The target is a bacterial peptidase, possibly a single domain of it: MKIGDIVSRKKYHQDIIFEVIDIQENICYLRGIEYRLIADSEIDDLELVQEKRVIEDVHLPQEKCLKGSVLHLDGDPSYLKMCMKKYQEYGIRAYGYYFKEEEFASKITNLLKKHNPHLLVITGHDALKKNGHKRNSQDYLHSLDFVEAIKKAREYQPDKDALVIFAGACQSYYELLVASGANFASSPSRKNIHALDPVIITTQIASTNIKEYVDLEKVIEKTSFKQLGVGGIDTRGVARNLYPR

The starting binder is a nanobody, numbered sequentially along its chain: QVQLQESGGGLVQAGGSLRLSCAASGRIDDSGAVGWFRQAPGKEREFVAAVNWVDDSTYYADSVKGRFTISRDNAKNTVFLQMNSLKPEDTAVYYCAGSRLFQVSYPPEDYDYWGKGTQVTVSS

Backbone model:
């Protein structure tokens, strides 16, 4: 038995897990791992706790910030699965929904109320129609569906710092999406975007402290077509430092 | 629209086993999670087990852990619930359910597609 051992007391039927903080003669002084309890015990009444699930359950989080959460609406379930795997790998809490793009506007307010996210992704499929003009909103397959969803989201939360929106897909009407209330959108040059480009953008914002502006050039450089595929406006981060550090 | 149909229910003695199947008439993988719920007479519908389509992880209610196993066969568009060591308290109508949410959820309100249910009766 030594200082730092993880123990439980036999007399109390191993009810609480302690750390040994001092040993004087045959008496160990104990501090509760999960409870704010200081105790003492004879060494003979202590049992070492090894490979116990409680130890794994009391591992202190190593995170130094609380990252923003994401609500992700996607018109393609395969891309959504890819995105959800990446959010999980990055430790981002994300709620992903598959709907057809034309359904987004009718669903989004209730989902925002349900999840109260820091970030919203509105994506799926889009394209400029054959012989279409890039400044005619009717010439896009789904840009207007994204616009209507953005407008509904901004009716719910007009503050662009309180709700950060990424909107768009391949070849989307970038200028209209930003004008409608998105912080980030595809595609300034009507490029295709990778299925994961929205995740790259949103995970960087979710991990940027609320006291700072997101470094737009740095974030955009990580996407498949960089400034040709994704653009945005000055946007604050949404993460909060956990104190003490 | 996804249509779900359960099968495999019936009468079994305590300690016995049953295997429930949930067949989908549409693309079941348009759901992010598929699960099993049950409803005993006079009680609310409760979560039993679910599988997450994103990472194939499985989740179980505490009352069934170690006894029930959820699995799927993507080739047959089917989800299974293997129920072993059945107890009288497992008696219920069992429902297959799917959600548009791409994560497992425990409340039945988060599920959008429901089967008609299959009766499981465990006699003592």

Every structure and effect on binding described here is a computed estimate, presumably reasonable but never measured.

What happens when the binder's Arg100, in CDR3, is changed to Asn?

Result: Predicted affinity is higher, and this variant becomes the template, the design on which further substitutions are made. Arg100 hydrogen-bonds to the backbone of target Tyr98, rests on Phe99 and forms a salt bridge with Glu103. Asn gives up the salt bridge, keeps the rest, and adds packing and a backbone-to-backbone hydrogen bond with Tyr98. Closer pairing with this target strand may make up for the lost charge.

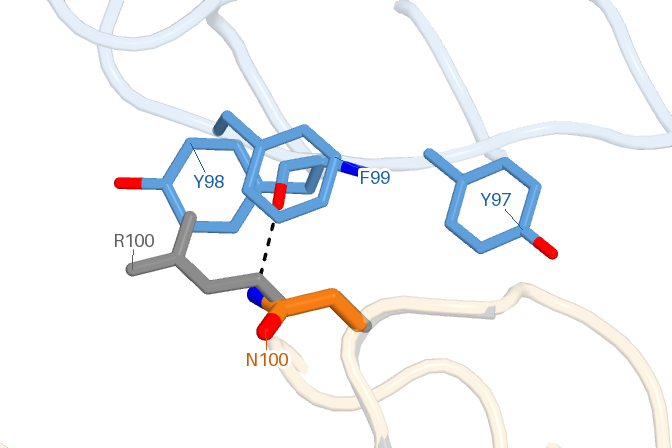
Arg100 to Asn beside target Tyr97, Tyr98 and Phe99, with the old binder laid onto the new pose; in close-ups the old side chain is gray, the new one orange and the target blue. Only one of the repeated predictions is pictured each time, with dashes for its possible hydrogen bonds; only those that persist from model to model count as bonds in the text.

How does the design respond to Trp53 to Met, in CDR2?

Result: Predicted affinity increases greatly, and Met53 joins the template. Trp only grazes target Lys81, whereas Met53 hydrogen-bonds to it through its backbone. The neighboring Val54 now packs on Lys81 too, although Asn100 loses its side-chain bond to the target's Tyr98 backbone. A slimmer, flexible residue probably lets CDR2 settle against the target helix.

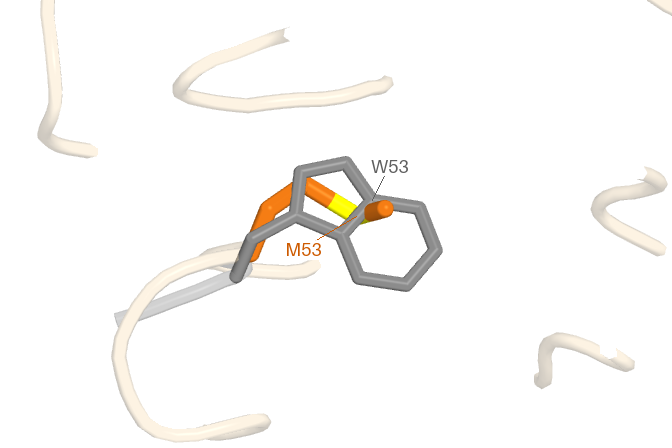
Trp53 to Met, with no target residue close enough to draw.

What does Ile28 to Leu do in CDR1?

Result: Predicted affinity is essentially unchanged, so the template keeps Ile. Neither of these similar hydrophobic residues makes steady contact with the target.

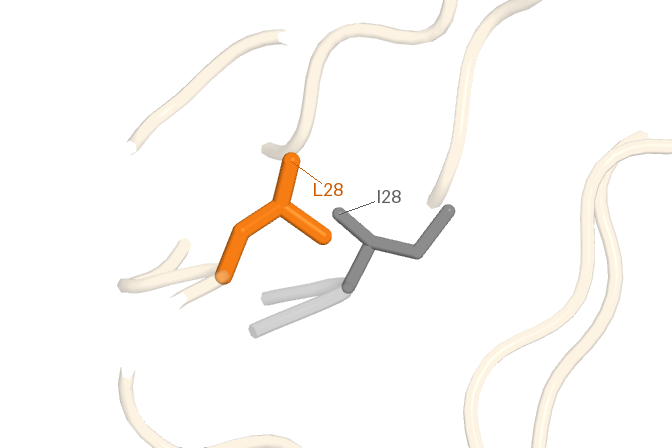
Ile28 to Leu, with no target residue within drawing range.

How do Asp55 to Ser in CDR2, with Phe102 to Asp and Asp110 to Trp in CDR3, fare together?

Result: The variant scores far below the template, with no reliable pose. In the template, Asp55 brushes target Gln88 and Asp110 forms a salt bridge with Lys114. Phe102 packs against target Pro77, Leu80, Lys81 and Tyr98, and pairs backbones with Gly96. Putting a charge in that largely nonpolar site is a plausible cause, but the trial cannot separate the substitutions.

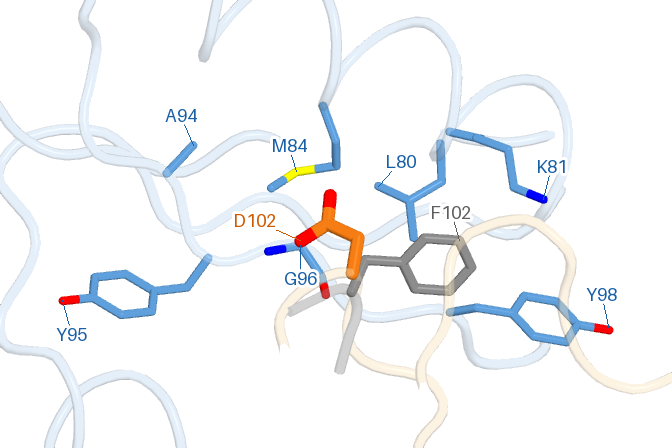
Phe102 to Asp, laid onto the earlier pose, among target Leu80, Lys81, Met84, Gly96 and Tyr98.

What follows from Asp30 to Thr, in CDR1?

Result: The predicted effect is negative. Thr keeps Asp's packing on target Pro77 and also reaches Tyr98, but the binder's adjacent Asp29 loses its salt bridge and backbone hydrogen bond to Lys81. That indirect loss seems to outweigh the added packing.

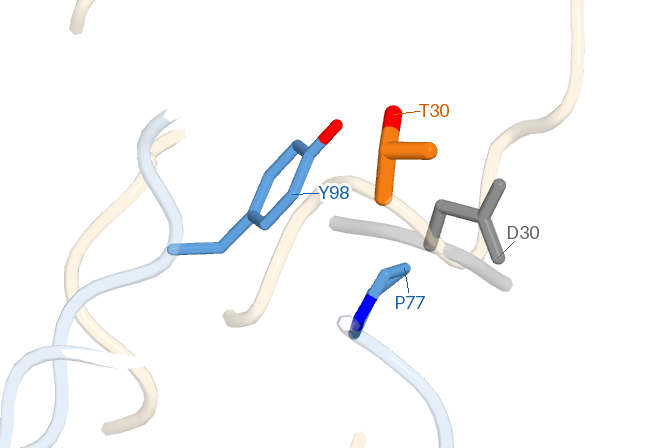
Asp30 to Thr near target Pro77 and Tyr98, with the old binder laid onto the new pose.

And what about Asp30 to Gly?

Result: Predicted affinity is lower than the template's. Lacking a side chain, Gly only skims target Pro77 and Tyr98, and Asp29 again lets go of Lys81. Since both replacements share this loss, Asp30 may hold the loop in a shape that presents its neighbor to the lysine.

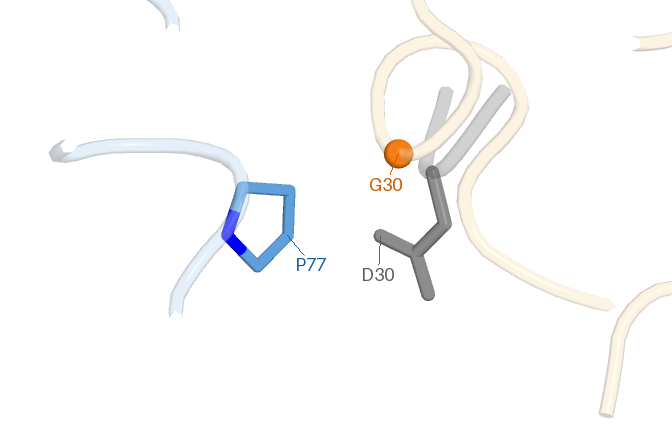
Asp30 to Gly near target Pro77.

What is the effect of Asn100 to Asp, in CDR3?

Result: Predicted affinity decreases sharply. Asp still rests on target Phe99, but the backbone pairing with Tyr98 disappears. Although similar in size to Asn, Asp is negative and its side chain cannot donate a hydrogen bond. It may be a poor partner for backbone carbonyls and the target's nearby Glu103.

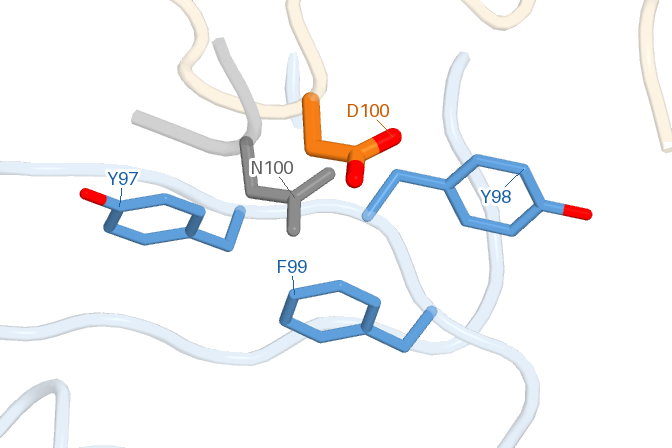
Asn100 to Asp beside target Tyr97, Tyr98 and Phe99.

How does the binder take Gln103 to Phe, also in CDR3?

Result: This substitution is expected to hurt badly. Gln packs on target Tyr95, while the Phe variant cannot be placed on the target with confidence. An aromatic partner for tyrosine sounds reasonable, but the rigid ring may not fit where flexible, polar Gln does.

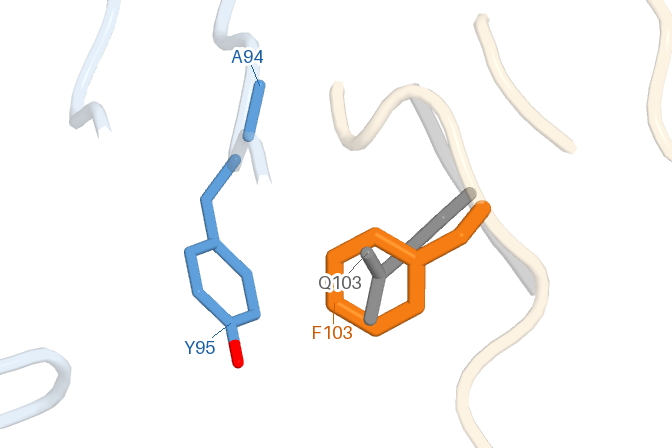
Gln103 to Phe, laid onto the earlier pose, near target Ala94 and Tyr95.

What comes of combining Asp29 to Ser in CDR1 with Leu101 to Phe and Phe102 to Ile in CDR3?

Result: Predicted affinity is much lower, and the pose is uncertain. Ser removes the charge that pairs with target Lys81, Phe enlarges the side chain lying on Tyr97, and branched Ile replaces the ring that lies between the target's helix and strand. Any of these could contribute.

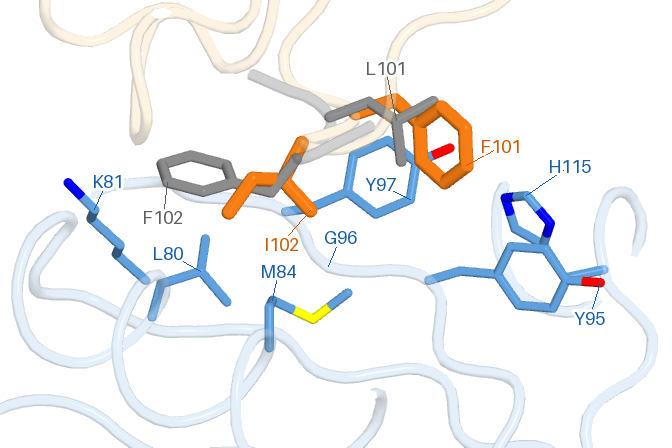
Phe102 to Ile and Leu101 to Phe among target Leu80, Lys81, Met84, Tyr95, Tyr97 and His115.

What does Asp110 to Arg do in CDR3?

Result: Predicted affinity decreases. Arg packs against target Lys114, but the salt bridge gives way to neighboring positive charges, which presumably repel. The binder's Asp29 also loses its backbone hydrogen bond to Lys81.

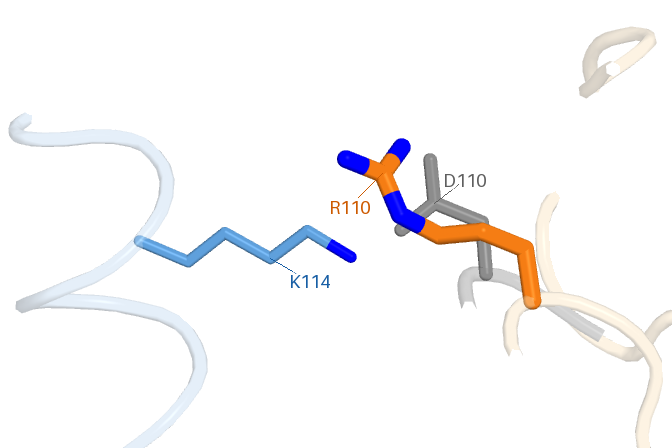
Asp110 to Arg beside target Lys114.

How do Asp29 to His, Asp55 to Ala and Phe102 to His work in combination?

Result: The predicted effect is strongly negative, and no dependable pose emerges. His29 lacks the negative charge that suits target Lys81, Ala55 drops a side chain that only brushes Gln88, and His102 offers a smaller, more polar ring to the site by Leu80. Every variant that replaces Phe102 loses its pose, though none changes that residue alone.

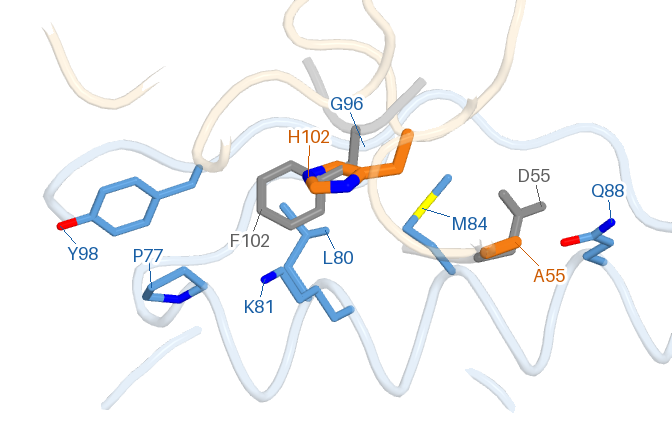
Phe102 to His and Asp55 to Ala among target Pro77, Leu80, Lys81, Met84, Gln88 and Tyr98.

What happens with Gln103 to Ile?

Result: The design scores well below the template, by a large margin. Ile loses Gln's packing on target Tyr95 and just grazes Ala94, while the binder's Phe102 picks up contact with Met84. Taken with the Phe variant, this suggests that position 103 needs Gln's flexible reach or polar tip more than hydrophobic bulk.

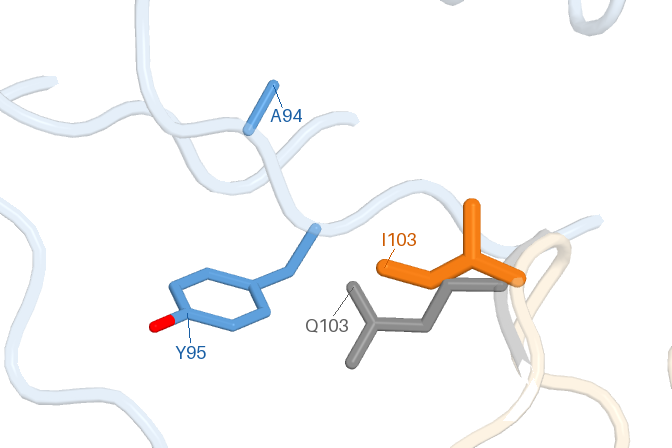
Gln103 to Ile near target Ala94 and Tyr95.

With Met53 now in place, what does Asn100 to Arg, the starting residue, do?

Result: Predicted affinity is about the same, and Asn stays. Arg keeps the backbone pairing with target Tyr98 and the packing on Phe99. It adds a side-chain hydrogen bond to the Tyr98 backbone, while Asp29 loses its backbone bond to Lys81. Asn's earlier advantage thus seems to depend on context: here either residue supports the strand pairing.

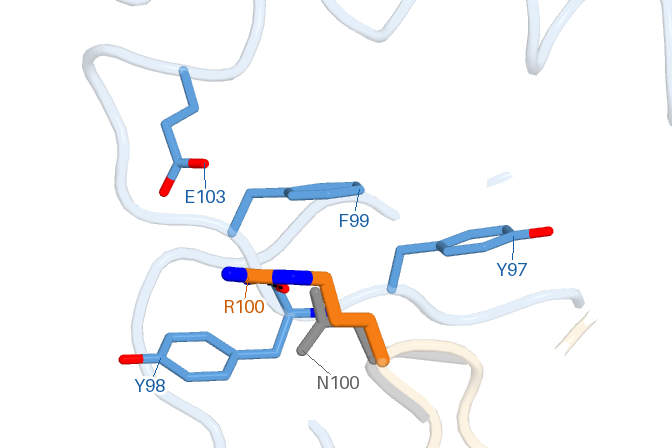
Asn100 to Arg near target Tyr97, Tyr98, Phe99 and Glu103.

What if Asn100 to Arg comes with Leu101 to Asn and Gln103 to Asn?

Result: Predicted affinity decreases steeply. Arg100 forms a salt bridge with target Glu103, and Asn101 still lies on Tyr97. However, the shorter Asn103 trades packing on Tyr95 for glancing contacts with it and Met84, Ala94 and Gly96, and the binder's Val54 leaves Met84. Arg100 alone is neutral, so the cost probably comes from one or both new asparagines.

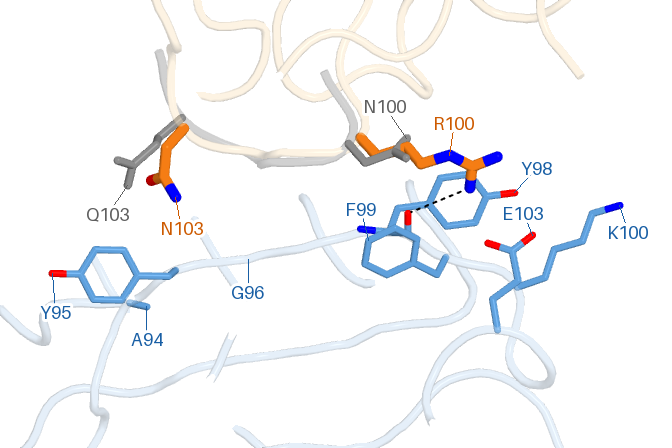
Asn100 to Arg and Gln103 to Asn along target Ala94, Tyr95, Gly96, Tyr98, Phe99 and Glu103.

How does Asp55 to Glu fare in CDR2?

Result: It scores below the template. The longer Glu hydrogen-bonds to target Gln88, which Asp only brushes, so the contacts do not explain the decline. An added hydrogen bond need not raise predicted affinity.

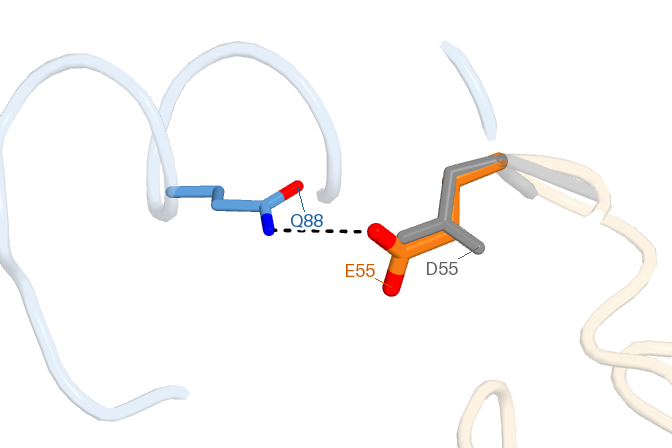
Asp55 to Glu beside target Gln88, with the old binder laid onto the new pose.

What about Val54 to Ile, one position earlier?

Result: The substitution is expected to hurt. Both residues pack on target Lys81, Met84 and Lys85, so the contacts offer no clear reason. Ile's extra carbon may crowd the helix surface.

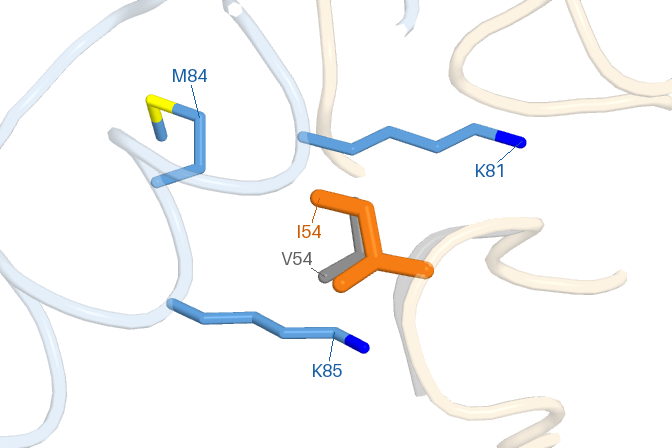
Val54 to Ile against target Lys81, Met84 and Lys85, with the old binder laid onto the new pose.

What do Ile28 to Leu and Ser31 to Leu in CDR1 do together with Leu101 to Tyr in CDR3?

Result: Predicted affinity increases, and all three substitutions enter the template. Leu101 packs on target Tyr97 alone, whereas Tyr spreads across Tyr95, Tyr97 and His115. The binder's Asp55 gains a hydrogen bond to Gln88, while Asn100 loses its packing on Phe99 and Phe102 its packing on Tyr98. Positions 28 and 31 make no steady target contact before or after, and Leu28 alone is neutral. The broader aromatic contact is therefore a likely explanation, but an indirect contribution from the leucines cannot be excluded.

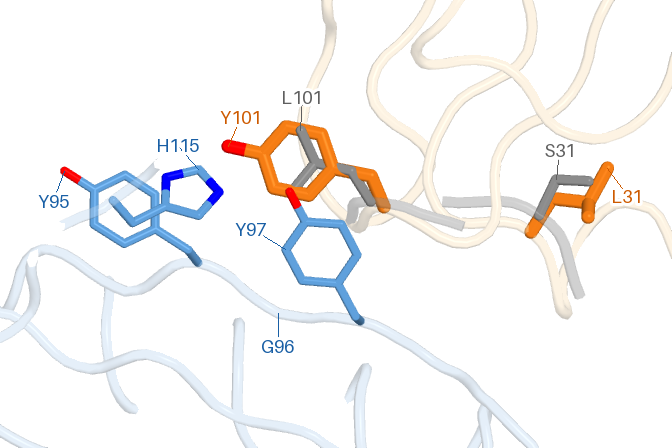
Leu101 to Tyr and Ser31 to Leu, with target Tyr95, Gly96, Tyr97 and His115.

This is the best design overall, carrying Leu28, Leu31, Met53, Asn100 and Tyr101. It has a confidently modelled interface and scores far above the start: QVQLQESGGGLVQAGGSLRLSCAASGRLDDLGAVGWFRQAPGKEREFVAAVNMVDDSTYYADSVKGRFTISRDNAKNTVFLQMNSLKPEDTAVYYCAGSNYFQVSYPPEDYDYWGKGTQVTVSS

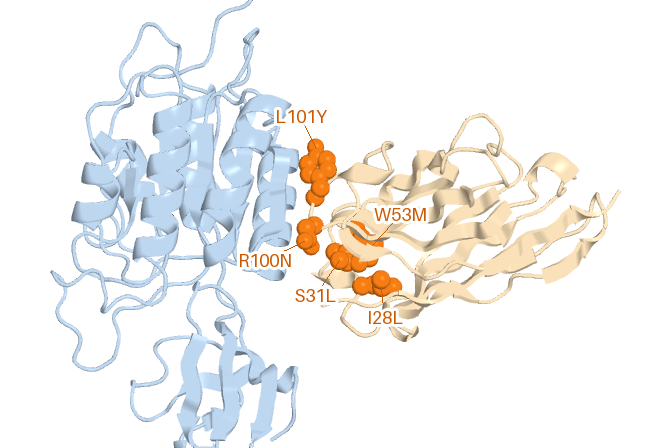
The final complex, with the target pale blue, the binder pale orange and side chains that differ from the start as orange spheres.

On this target, the predictions favor a CDR3 that pairs backbones with the strand at Gly96 and Tyr98. They favor Asn or Arg at binder position 100 and Gln at 103. Tyr101, against target Tyr95, Tyr97 and His115, and Phe102, against Pro77, Leu80 and Lys81, appear to be the aromatic anchors, although neither position is tested alone.

Along the target helix, the predictions favor flexible Met over bulky Trp at binder position 53, compact Val at 54 and Asp at 55. Acidic residues suit the target's lysines: Asp29, apparently supported by Asp30, meets Lys81, and Asp110 meets Lys114.

The predictions argue against Asp at 100, Phe or Ile at 103, Thr or Gly at 30, lengthening the side chain at 54 or 55, and a positive charge at 110. Replacing Phe102 also looks risky.